Side chains at the interface of a minibinder and a bacterial pyrophosphokinase

An isoleucine in a surface loop, with a leucine on one side and another isoleucine on the other, marked the site we will look at. It belonged to our target, bacterial 2-amino-4-hydroxy-6-hydroxymethyldihydropteridine pyrophosphokinase, an enzyme of folate synthesis.

Here is the target sequence: MEKYQQVFIGLGSNLGDGQANLLAAWQRLGEVAGVSLNRLSSPYKTEPVGLNTEYWFTNAVGEITTSLAPTELLTAMLAIETELGRNRTLTKDRPVDLDLLYYGDLIINSQTLIVPHPQIVNRLFVLAPLAELAPAHLHPVLGRTSFALCNKLRVQTGVERQEWAEQGYRCLSS

And here is the starting binder, 65 residues long: QDKITVLTKEDTAAIQRALRESKEFQRYERAMRERFAGGGEDDAEVAIEAMITQMFMRFLGELQQ

In silico complex, binder last:
Amino acid sequence: MEKYQQVFIGLGSNLGDGQANLLAAWQRLGEVAGVSLNRLSSPYKTEPVGLNTEYWFTNAVGEITTSLAPTELLTAMLAIETELGRNRTLTKDRPVDLDLLYYGDLIINSQTLIVPHPQIVNRLFVLAPLAELAPAHLHPVLGRTSFALCNKLRVQTGVERQEWAEQGYRCLSS
Amino acid sequence: QDKITVLTKEDTAAIQRALRESKEFQRYERAMRERFAGGGEDDAEVAIEAMITQMFMRFLGELQQ
Repeated sequence: MEKYQQVFIGLGSNLGDGQANLLAAWQRLGEVAGVSLNRLSSPYKTEPVGLNTEYWFTNAVGEITTSLAPTELLTAMLAIETELGRNRTLTKDRPVDLDLLYYGDLIINSQTLIVPHPQIVNRLFVLAPLAELAPAHLHPVLGRTSFALCNKLRVQTGVERQEWAEQGYRCLSS
Repeated sequence: QDKITVLTKEDTAAIQRALRESKEFQRYERAMRERFAGGGEDDAEVAIEAMITQMFMRFLGELQQ
């Protein structure tokens, strides 16, 4: 009997229409066999690292339920990133990055996958949408809630909650 | 072979305690609390928790090799 796991996925885009790119990736995740979409956070506008302001990021976090093993899910996520990039360029640019943040309570450190994602505690653009969706969810290493972790970063700037545009309105009613 | 380590909550807590008792961690913790003294307690805690998480993941990586 396959076991279903609660999983949190980070979504990010700094090319083209960031919100549309995230919604396309979210829809594609829901089309993967063994994946059920639960909720998608608001989009967040995120300042680029350093002084470069030309390529702002759009970030969000999605919650899914899945029967896929962690590596199977990672493979599906990578396939979605590649497929969404096919029509934009013939090179290596990708309109969206998908990151596996949490996979149930598992702690994984393998050659291909690290879960919980190692940068969760340092990144407001991950913690803000995560705390929106699941404020009480515990980090399996630290035993701290998403709310508590996010609150420790409350003085950071450059991450602003937005609303999904009209296309996003239909996705928010999921 | 995919080497995924699954830990109980008790094992996770025991490993954290051992790492927090190490001289490497205690030196880092002291440095961060001194660096952020005077109102930066939250910044210190973020740095300390990031370090313990990095040490934890490094420990797991060493066990898998």

The structures were all modeled, so please take every effect on binding as a prediction drawn from them, with nothing measured.

At the start, the binder met the target mainly through its third helix. Binder F56, M57 and L60 gathered around that isoleucine, target I107, while binder D42, E45 and E49 faced a basic patch made of target R144, K152 and R154. Each variant was made from the best design so far and compared with it.

The predicted effect of A50->F on binding was strongly favorable. In the third helix, the binder's alanine had hardly reached target V121 and N122, whereas phenylalanine lay against both and against Q119. Binder T53 also gained contact with target V141 and L142. A large ring probably covered surface that a methyl group left open. This replacement was carried forward.

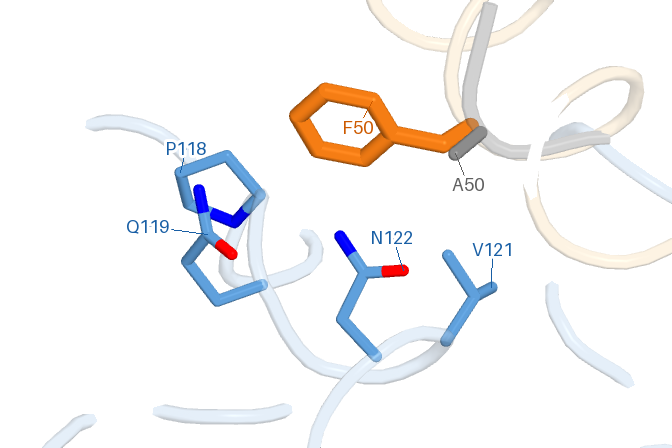
A50->F beside target P118, Q119, V121 and N122, with the old side chain in gray, the new one in orange and target residues in blue. Dashes in these pictures mark polar contacts in a single prediction; the discussion ignores those that don't recur across predictions.

For T12->V/Q64->N, the computed effect was favorable for binding. In the first helix, threonine had only grazed target I107, P140 and V141, and valine settled against V141. Position 64, in the third helix, just brushed target N109 before and after, and binder V6 lost contact with target L106. Valine plausibly suited its nonpolar neighbor, but the replacements came together, so neither could be credited alone. Both were kept.

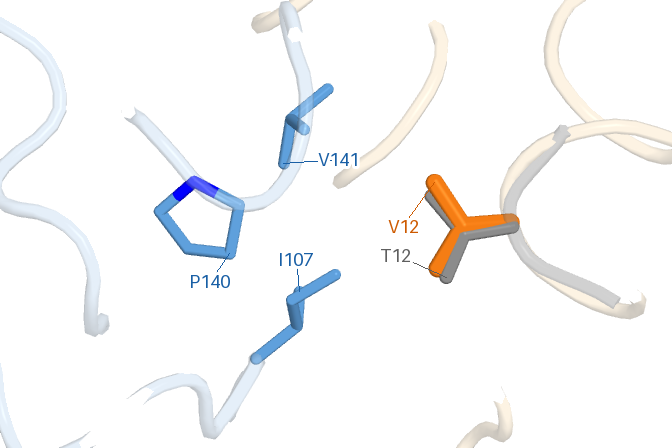
T12->V with target I107, P140 and V141.

The prediction placed E45->D level with the best design so far. The third-helix glutamate had rested against target K152, and the shorter aspartate held that contact while adding a salt bridge to it. Charge pairs must compete with water, which may be why this one brought no clear benefit. E45 stayed.

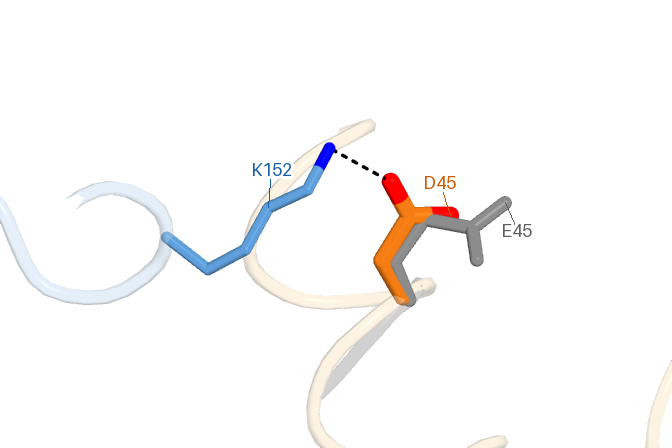
E45->D next to target K152.

The modeled effect of E49->S on binding was detrimental. Serine, one helical turn farther along, still touched target L142, but the glutamate's salt bridge to target R144 was gone, and binder T53 lost target V141 and L142. The long acidic side chain seemed to supply both a matching charge and support for the packing nearby, and it was retained.

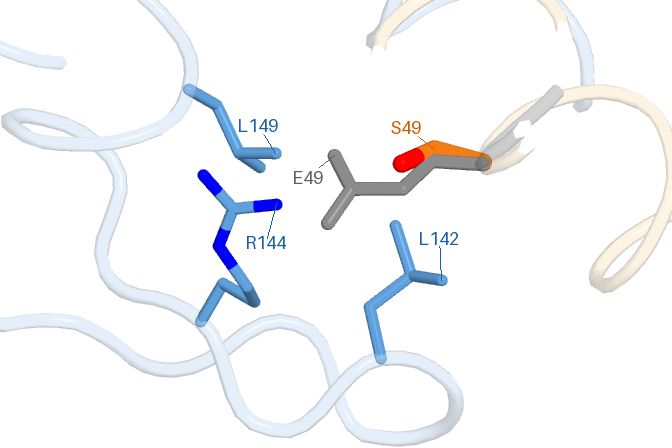
E49->S among target L142, R144 and L149.

With L60->T, the predicted effect was unfavorable for binding. Near the end of the third helix, leucine had leaned on target I107, while threonine only skimmed I107 and N109. Binder T53 again came away from target V141 and L142. Threonine was probably too short and too polar for this hydrophobic spot, so L60 remained.

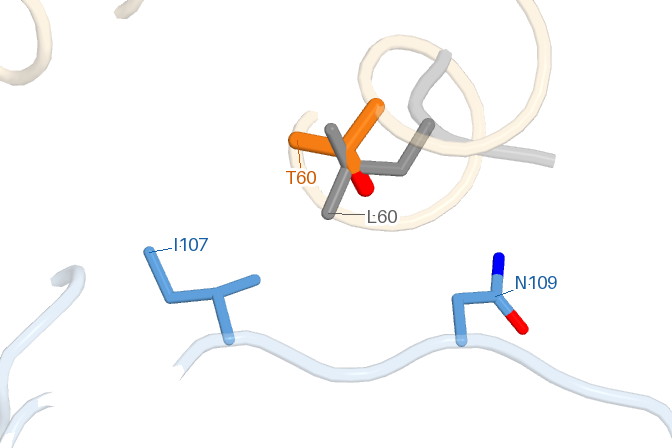
L60->T with target I107 and N109.

Modeling put Q1->R on a par with the best design so far. The glutamine at the tip of the binder's opening loop had made only glancing contact with target Q111, and arginine found no lasting partner. There was apparently little to lose here, and the replacement was not adopted.

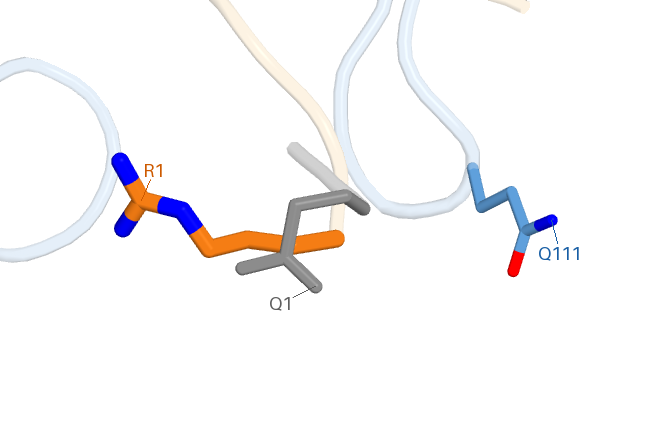
Q1->R near target Q111.

The computed effect of F50->N on binding was severely detrimental. The ring had covered target Q119, V121 and N122. Asparagine kept contact with V121 and made a hydrogen bond to N122, but it gave up Q119, and binder T53 lost target V141 and L142. The likely lesson was that a new hydrogen bond could not repay the loss of a broad aromatic surface. F50 stayed in place.

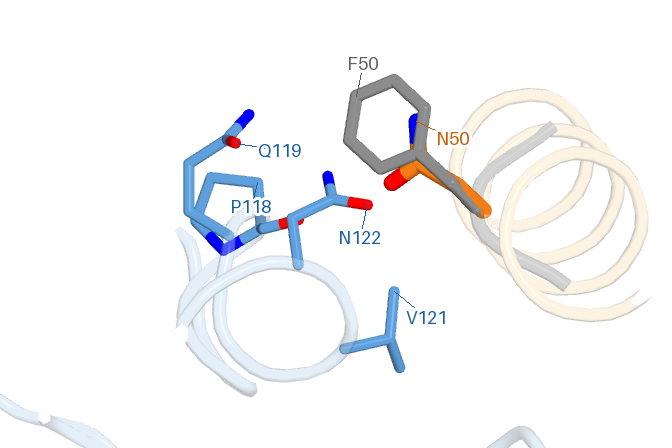
F50->N beside target P118, Q119, V121 and N122.

For D42->L, the expected effect on binding was neutral. Early in the third helix, aspartate had touched target K152 and formed a salt bridge with R154. Leucine instead lay along R154, while binder E49 picked up a salt bridge with target K152. These gains may have offset the losses, and D42 was kept.

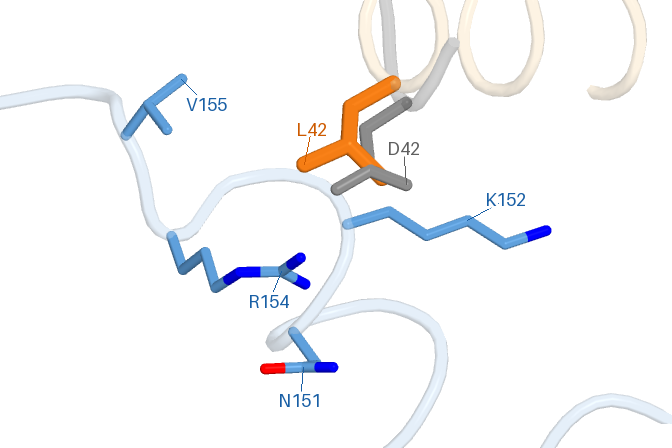
D42->L with target N151, K152, R154 and V155.

The prediction ranked M57->V far below the best design so far. From the third helix, methionine had reached target I107, N109 and I114. Valine preserved the backbone hydrogen bond to N109 and still met N109 and I114, but it no longer reached I107. The long, flexible methionine probably fitted this loop in a way that a short, branched residue could not, and valine is also less comfortable in a helix. M57 was retained.

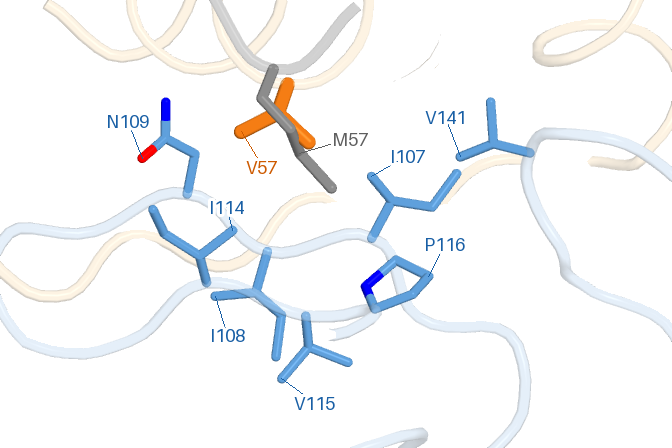
M57->V among target I107, I108, N109, I114, V115, P116 and V141.

The predicted effect of I4->Y on binding was neutral. In the binder's opening loop, isoleucine and tyrosine both rested on target I108. The larger side chain found no additional partner, which suggested that either could provide the surface needed. The design continued with I4.

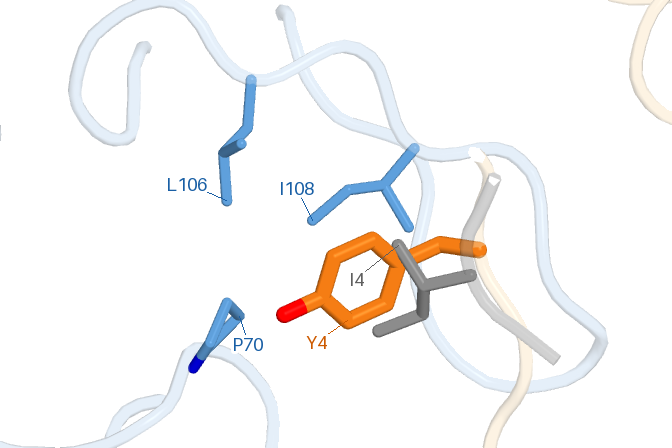
I4->Y near target P70, L106 and I108.

For F50->Y, the modeled effect on binding was also neutral. Tyrosine stayed against target V121 and hydrogen-bonded to Q119, in place of phenylalanine's close packing with Q119 and N122. Set beside alanine and asparagine, this pointed to the large ring as the useful feature, with a hydroxyl merely tolerated. Phenylalanine remained.

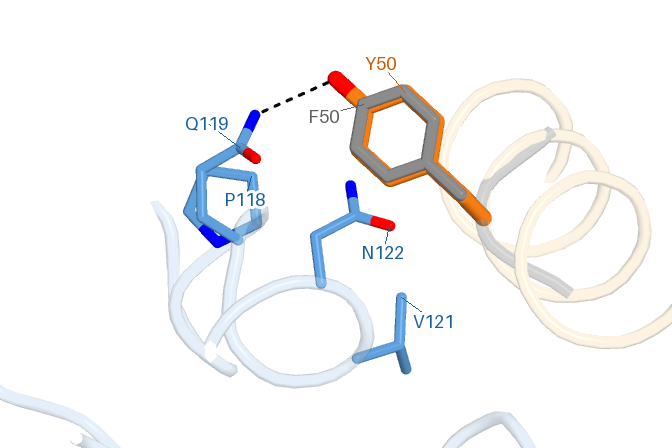
F50->Y beside target P118, Q119, V121 and N122.

Modeling placed I52->F above the best design so far. This third-helix isoleucine had scarcely met target L142, whereas phenylalanine lay across both V141 and L142. Binder L60 also gained contact with target I108. The ring's longer reach probably let it bury more of that hydrophobic pair, and the replacement was carried forward.

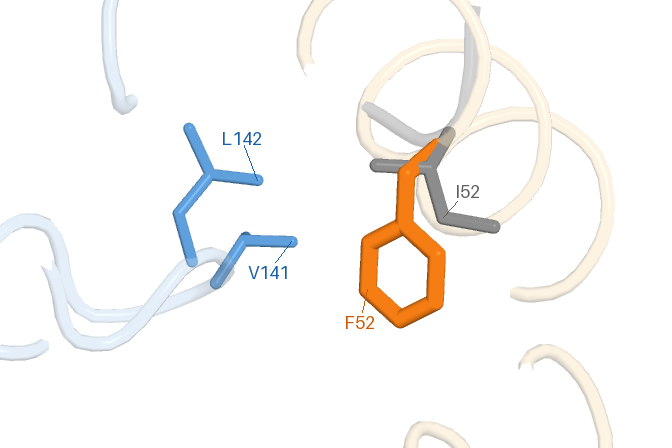
I52->F with target V141 and L142.

The computed effect of V12->T on binding was neutral. By now the binder's valine sat against target I107, and the restored threonine, which has a similar shape, did the same. Binder K9 gained a salt bridge with target D105, and binder Q16 a hydrogen bond to the backbone of target P140. Valine therefore seemed dispensable in this setting, though with no clear gain from the reversal it stayed.

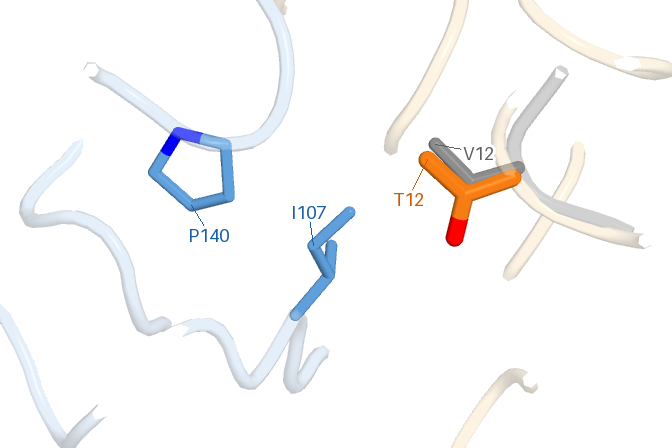
V12->T near target I107 and P140.

For E45->D, this time with F52 present, the predicted effect on binding was neutral. As before, aspartate kept the glutamate's contact with target K152 and added a salt bridge to it. That pairing again appeared to be worth little, and E45 was retained.

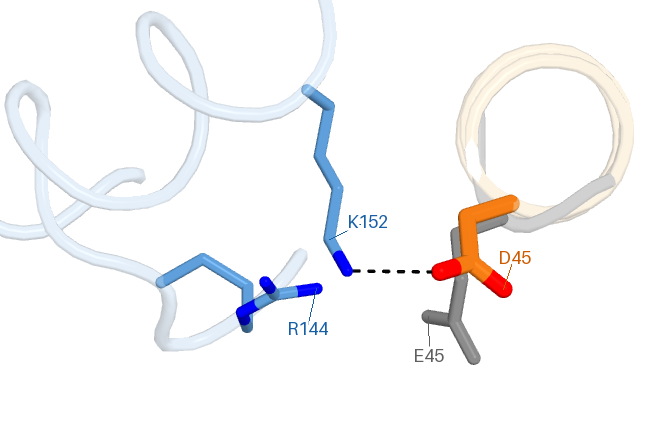
E45->D with target R144 and K152.

The prediction put E45->D/N64->Q about even with the best design so far. Aspartate once more added its salt bridge to target K152. Binder N64 had by this stage formed a hydrogen bond to the backbone of target N109, a residue that glutamine only brushed. Binder K9 gained a salt bridge with target D105, and binder L60 lost target I108. These shifts may have been minor or may have canceled, leaving the source of the earlier gain from T12->V/Q64->N unresolved. This variant was set aside.

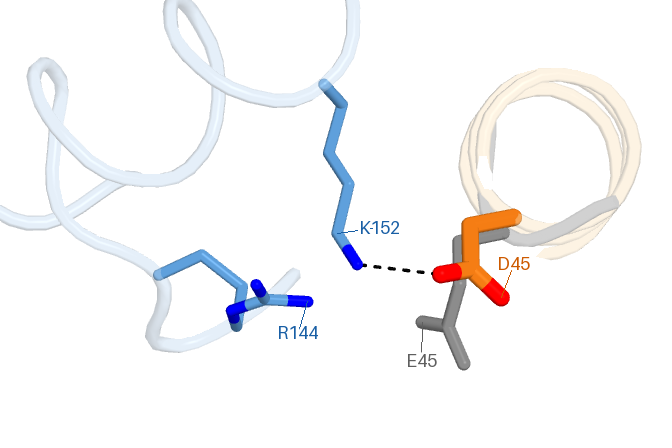
E45->D, from the paired replacement, with target R144 and K152.

The modeled effect of D2->N/M57->D on binding was strongly detrimental. In the opening loop, binder D2 had hydrogen-bonded to target S110 and T112 and to the backbone of Q111 and T112, but asparagine held no stable contact. At position 57, aspartate kept the backbone hydrogen bond to target N109 and lost the methionine's packing against I107, N109 and I114. Binder T53 also lost target V141, and binder L60 lost target I108. A short, charged residue among isoleucines was a likely cause, in keeping with M57->V, although the two replacements could not be separated. Neither was kept.

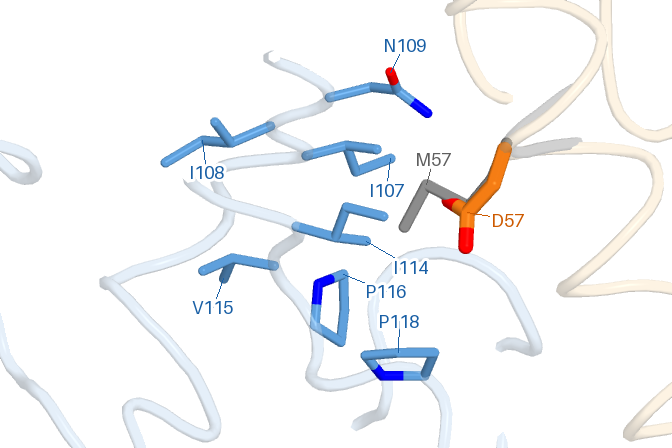
M57->D among target I107, I108, N109, I114, V115, P116 and P118.

The best design overall was thus the one reached with I52->F. It carried T12->V/A50->F/I52->F/Q64->N and was predicted to bind far better than the start, with a confidently modeled interface.

Here is its sequence: QDKITVLTKEDVAAIQRALRESKEFQRYERAMRERFAGGGEDDAEVAIEFMFTQMFMRFLGELNQ

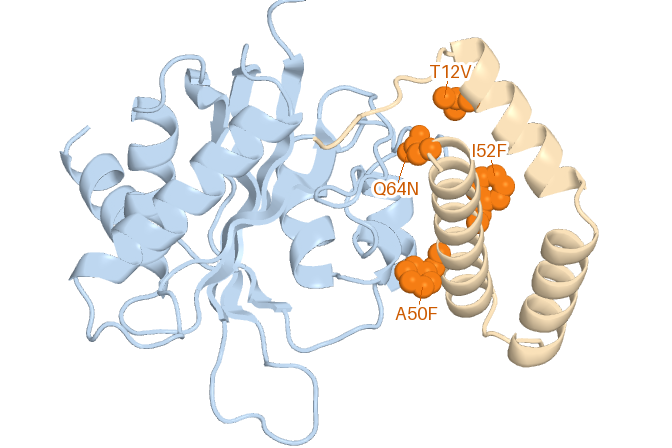
The whole final complex, with the target in pale blue, the binder in pale orange and the side chains that differ from the start as orange spheres.

So what did this target want from a binder? The predictions favored a third helix bearing large hydrophobic side chains. That meant phenylalanine or tyrosine at 50 against target Q119 and V121, phenylalanine at 52 over target V141 and L142, methionine at 57 reaching target I107 and I114, and leucine at 60 on target I107. Binder T53 and F56 shared this surface, though neither was varied. The predictions also favored glutamate at 49, opposite target R144.

Binder positions 1, 4, 42 and 45 tolerated the replacements tried, and valine at 12 with asparagine at 64 helped as a pair, without either proving essential. What the predictions argued against was putting short or small polar side chains at 49, 50, 57 or 60, even where a hydrogen bond was kept or gained.